Interviewer: The surface this nanobody covers is mostly loops, with a little strand, on a DUF192 domain-containing protein from an unclassified Mycoplasma.

The target sequence, possibly one domain of the protein, is: MYLIYKNNKLKIYEYKTFFKKLFGLMNKKNISYGIRINNCNSIHTFFMKENIDICITDKTNNIIYLKENLSKNKVILPIKKGKYVYEFPINTISKYNLKLNDKIKVTE

The starting nanobody is: QVQLQESGGGLVMTGGSLRLSCAVSGRTSSVNAVAWFRQAPGKEREFVSGMLVIDGFTYSADSVKDRFTISRDKTKNTVYLQMNSLKPEDTAVYYCAAVARSGDGNPMREEFYDYWGQGTQVTVSS

How do the two meet?

Designer: Every structure and binding outcome here is a prediction from modeling, with nothing measured. Numbering runs sequentially along each chain, without an antibody scheme. The binder's CDR2 mainly covers target H44, F46 and F47, while CDR3 follows the target stretch from K74 to P78 and reaches the strand residues Y65 and K67. CDR1 touches target P78. Each candidate is compared with the parent, the best design so far.

Interviewer: What does the substitution L52N do in CDR2?

Designer: It is inferior by the score. The binder's leucine rests against target H44 and V75, and with asparagine the model finds no reliable binding arrangement. A polar amide is probably a poor replacement for that hydrophobic contact.

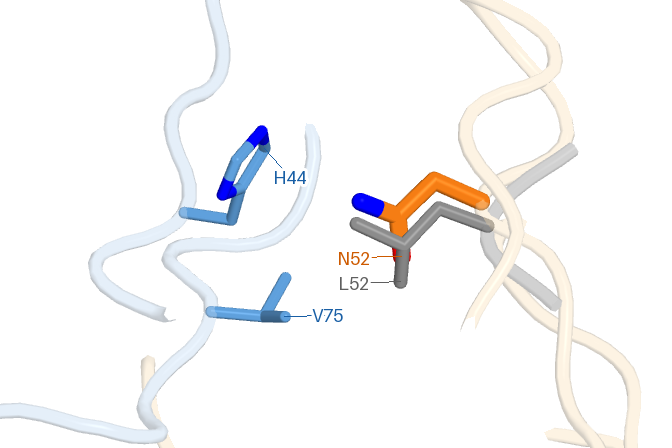
L52N is shown near target H44 and V75, with the old side chain gray, the new one orange and target residues blue. In every panel, a dashed line is a polar contact in that particular model; some don't hold up in repeat predictions, and the text doesn't count them.

Interviewer: And V99P, in CDR3?

Designer: The score is about level, so the parent stays. Proline meets target L77 just as valine does, suggesting that either compact nonpolar residue serves. Elsewhere, binder I54 loses touch with target S42.

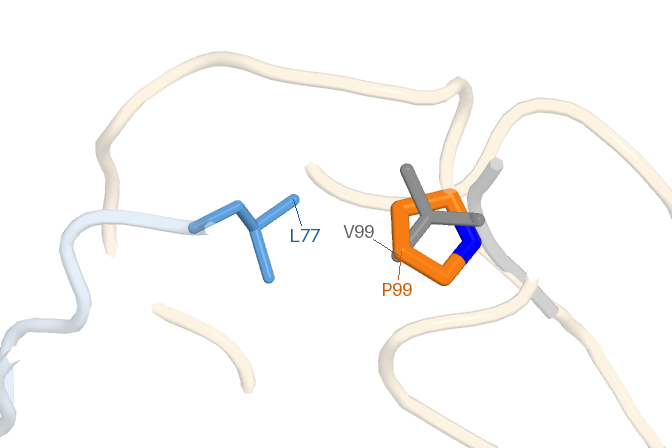
V99P is shown beside target L77.

Interviewer: How does N32W fare in CDR1?

Designer: It roughly ties with the parent and is not kept. Asparagine touches target P78, while the larger tryptophan reaches L77 too. Binder R101 also gains contact with L77, and I54 leaves target S42. The added contact brings no clear predicted benefit.

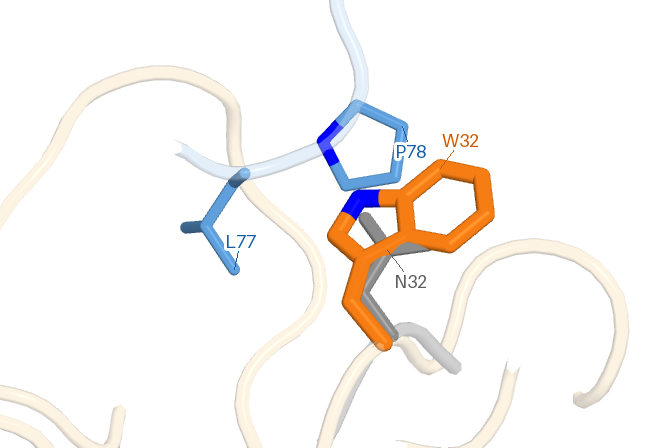
N32W appears with target L77 and P78.

Interviewer: What about N32Q?

Designer: By the score, it is essentially unchanged. Glutamine lengthens the amide side chain and still lies against target P78. The position seems tolerant of size, and asparagine stays.

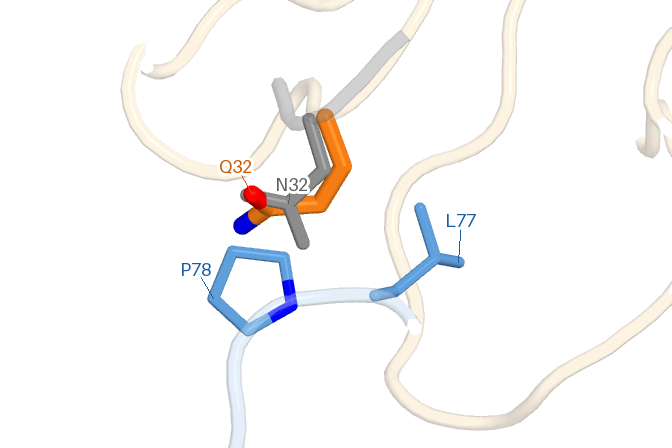
N32Q is drawn near target L77 and P78.

Interviewer: What happens with G103P in CDR3?

Designer: This candidate is far inferior by the score. The binder's glycine forms a backbone-to-backbone hydrogen bond with target L77, but with proline no dependable complex emerges. Proline lacks an amide hydrogen and restricts the backbone, either of which could disrupt that pairing.

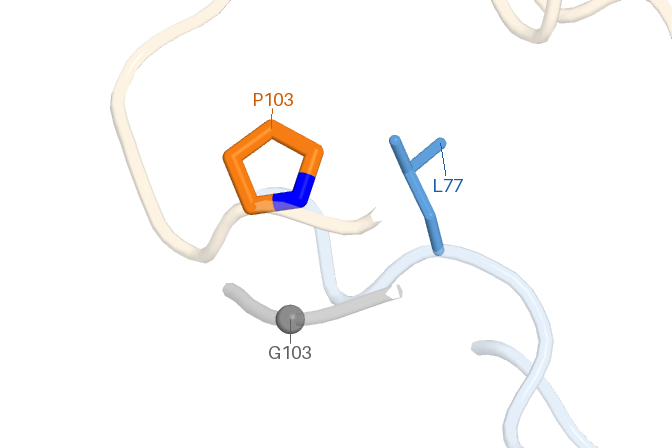
G103P is shown next to target L77.

Interviewer: And its neighbor, with S102I?

Designer: The score marks it as inferior. Serine hydrogen-bonds to the backbone of target P78, whereas isoleucine only grazes L77 and P78, and binder I54 loses target S42. The bulkier side chain apparently gives up a polar contact and gets little packing in return.

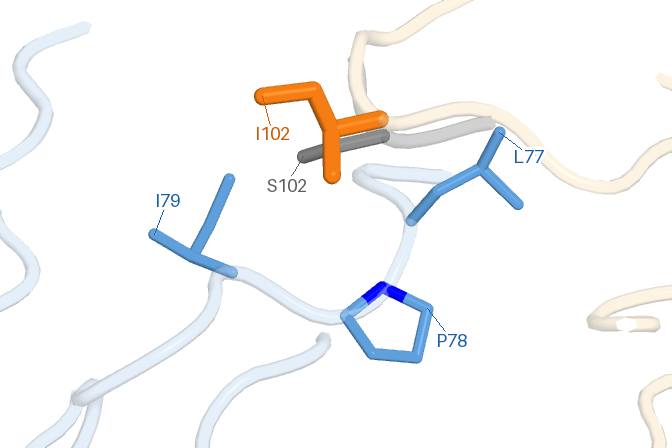
S102I appears with target L77, P78 and I79.

Interviewer: Where does N106E, also in CDR3, leave things?

Designer: It is superior by the score and becomes the parent. Both asparagine and glutamate lie against target K74. A negative charge plausibly suits that lysine, although no salt bridge is modeled. Meanwhile binder N32 gains target L77, and binder D104 adds a backbone hydrogen bond to Y65 while losing I76, so the benefit may be partly indirect.

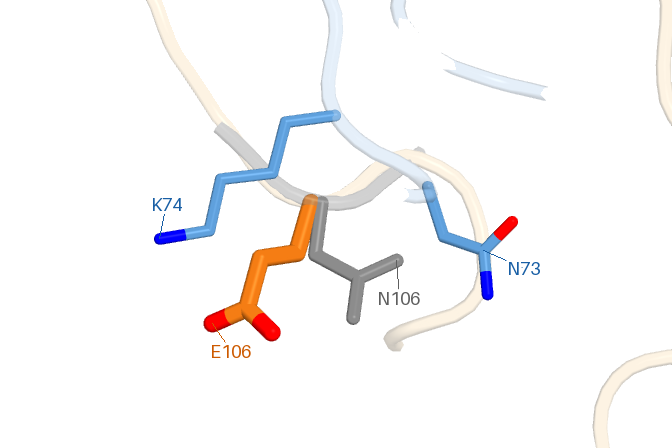
N106E is drawn beside target N73 and K74.

Interviewer: On that parent, what does D104F do?

Designer: The score rates it superior, and it is carried forward with E106. Aspartate has hydrogen bonds to target Y65 and a salt bridge with K67. Phenylalanine gives those up and nestles against K67, L70 and K74. Lysines have long hydrocarbon stems, so together with the leucine they may offer a nonpolar surface worth more than the charge pair.

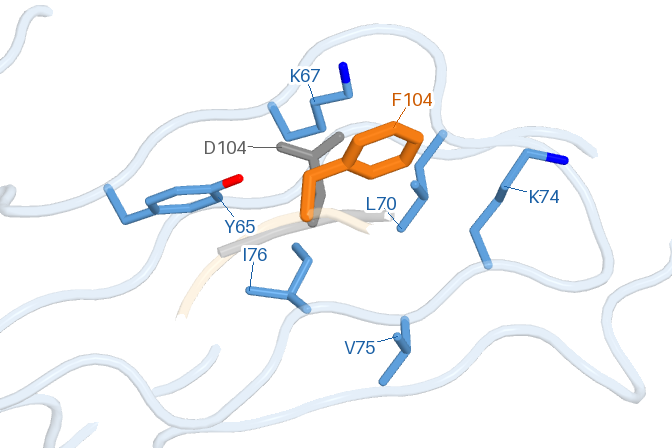
D104F is shown among target Y65, K67, L70, K74, V75 and I76.

Interviewer: How does F104W compare?

Designer: Tryptophan is inferior by the score, so phenylalanine remains. It keeps target K67 and K74 and makes a backbone hydrogen bond to Y65, but loses L70. The larger ring may fit this patch less well.

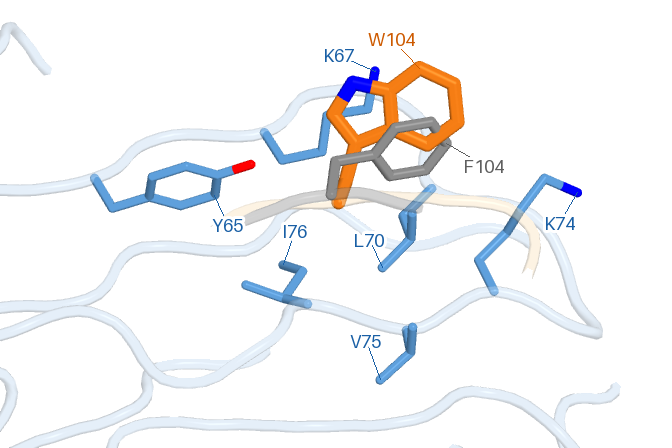
F104W appears among target Y65, K67, L70, K74, V75 and I76.

Interviewer: Back in CDR2, what about Y59A?

Designer: That comes out inferior by the score. The binder's tyrosine leans on target F46, while alanine makes no lasting contact with the target. A methyl group is presumably too short to reach the ring.

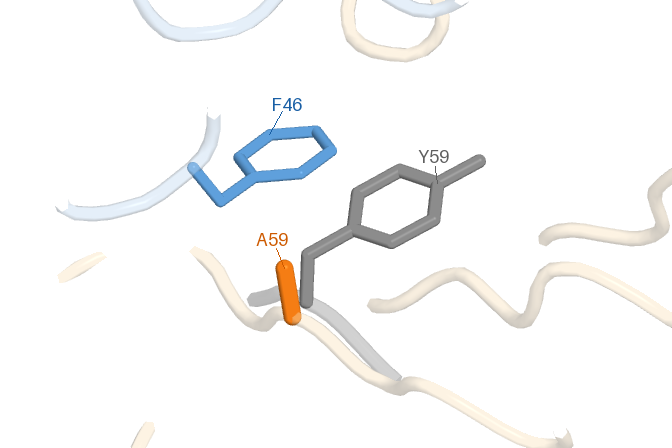
Y59A is drawn near target F46.

Interviewer: What comes of F112M in CDR3?

Designer: By the score it is superior, and it joins E106 and F104 in the parent. Methionine covers target V75 and L77, as phenylalanine does by this stage. The gains lie elsewhere: binder S102 meets target I79, and binder F104 meets I76. A flexible hydrophobic side chain may let the loop settle more closely.

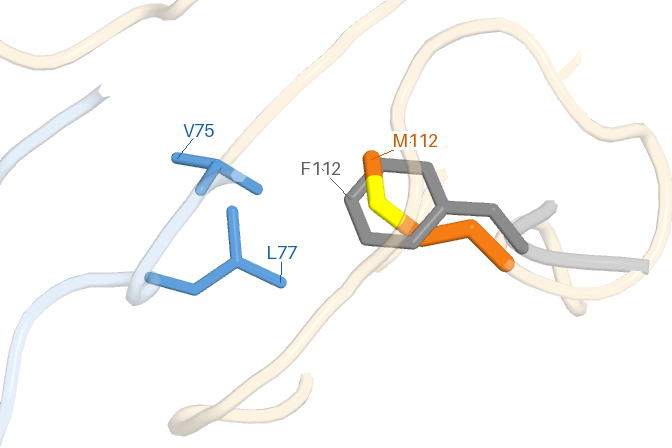
F112M is shown against target V75 and L77.

Interviewer: And P107F in the same loop?

Designer: Here the candidate is inferior by the score. Proline touches target F46, K74 and V75, bridging two loops of the site. Phenylalanine retains F46 and V75 but loses K74. Proline's compact ring probably fits better and may also hold CDR3 in shape.

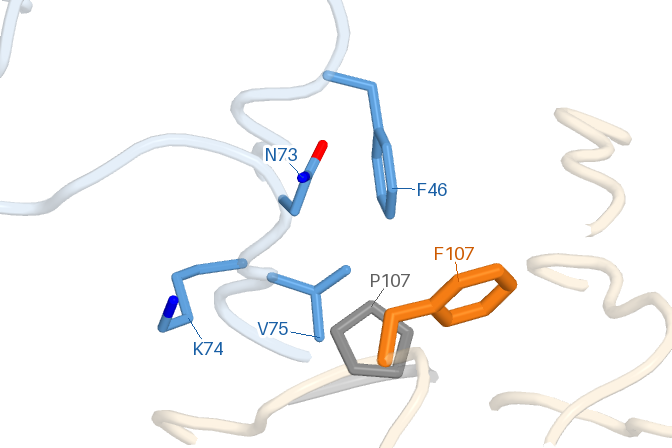
P107F appears with target F46, N73, K74 and V75.

Interviewer: What does Y59V do?

Designer: It scores about the same as the parent, which keeps tyrosine. Valine preserves the contact with target F46 that alanine loses. This suggests that reaching F46 matters more than having an aromatic ring.

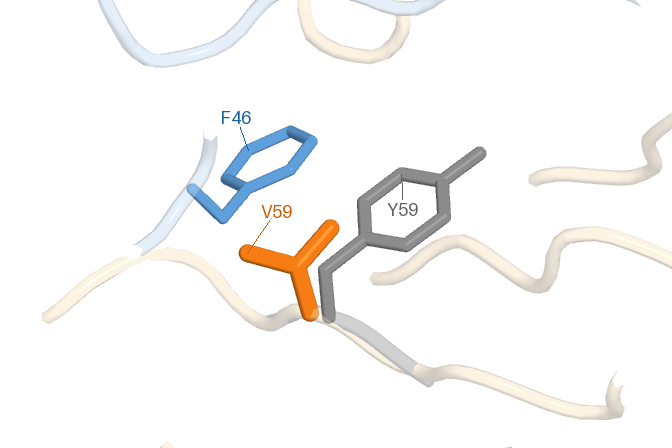
Y59V is drawn beside target F46.

Interviewer: How about F104L?

Designer: The two are comparable by the score, and phenylalanine stays. In the current parent it touches target K67, L70, K74 and I76, with a backbone hydrogen bond to Y65. Leucine keeps only K67, so the contacts do not explain the tie. They also caution against blaming tryptophan's result on losing L70 alone.

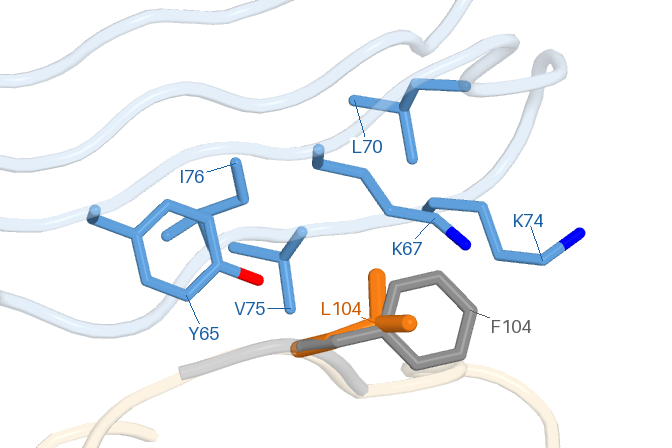
F104L is shown among target Y65, K67, L70, K74, V75 and I76.

Interviewer: What is the result for S102V?

Designer: Valine proves inferior by the score. Serine now sits against target I79, and valine touches P78 instead. The parent no longer shows serine's earlier hydrogen bond, so losing that bond cannot explain both results here. Valine and isoleucine both branch close to the backbone, which may suit this part of the loop poorly.

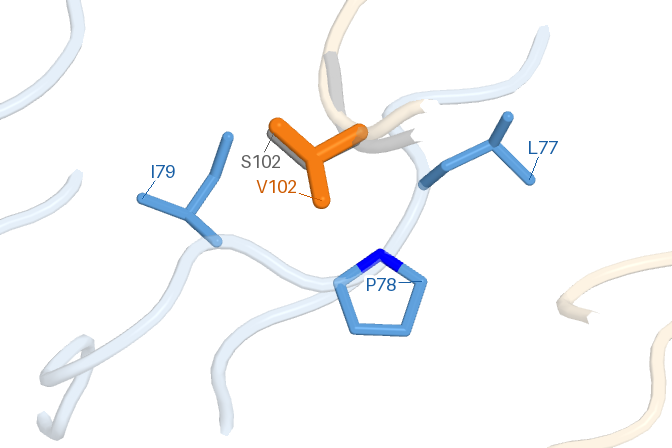
S102V appears near target L77, P78 and I79.

Interviewer: And G103I?

Designer: By the score, it is inferior by a wide margin. The backbone hydrogen bond to target L77 survives, but binder S102 loses I79 and binder F104 loses its backbone bond to Y65. Taken with proline, this suggests that the loop needs glycine's small size or backbone freedom, beyond the hydrogen bond itself.

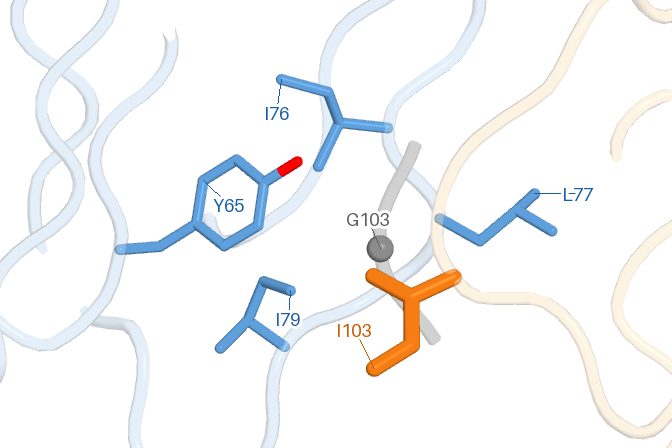
G103I is drawn with target Y65, I76, L77 and I79.

Interviewer: Which design is best overall?

Designer: The one carrying D104F+N106E+F112M, all in CDR3. It is far superior to the starting nanobody by the score, and its interface is predicted with confidence.

Its sequence is: QVQLQESGGGLVMTGGSLRLSCAVSGRTSSVNAVAWFRQAPGKEREFVSGMLVIDGFTYSADSVKDRFTISRDKTKNTVYLQMNSLKPEDTAVYYCAAVARSGFGEPMREEMYDYWGQGTQVTVSS

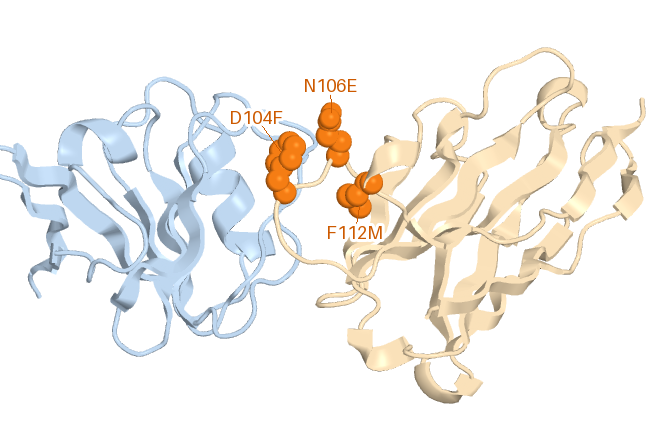
The whole final complex shows the target in pale blue, the binder in pale orange and the side chains that differ from the start as orange spheres.

Interviewer: So what does this target want from a binder?

Designer: The predictions favor a CDR3 that pairs its backbone with target L77 and V75 through binder G103 and G105, surrounded by well-fitted nonpolar side chains. On the binder, that means glycine at 103, serine at 102 and proline at 107. Position 104 favors phenylalanine, or about equally leucine, near target K67. Glutamate at 106 suits the neighborhood of target K74, and methionine at 112 suits V75 and L77.

In CDR2, they favor leucine at 52 against target H44 and V75, and a side chain at 59 large enough to reach F46. Binder I54, F57 and M108 also contribute contacts, though no candidate tests them. Positions 32 and 99 tolerate the substitutions tried.

The predictions argue most strongly against replacing G103 with proline or isoleucine. They also disfavor asparagine at 52, alanine at 59, valine or isoleucine at 102, tryptophan at 104 and phenylalanine at 107.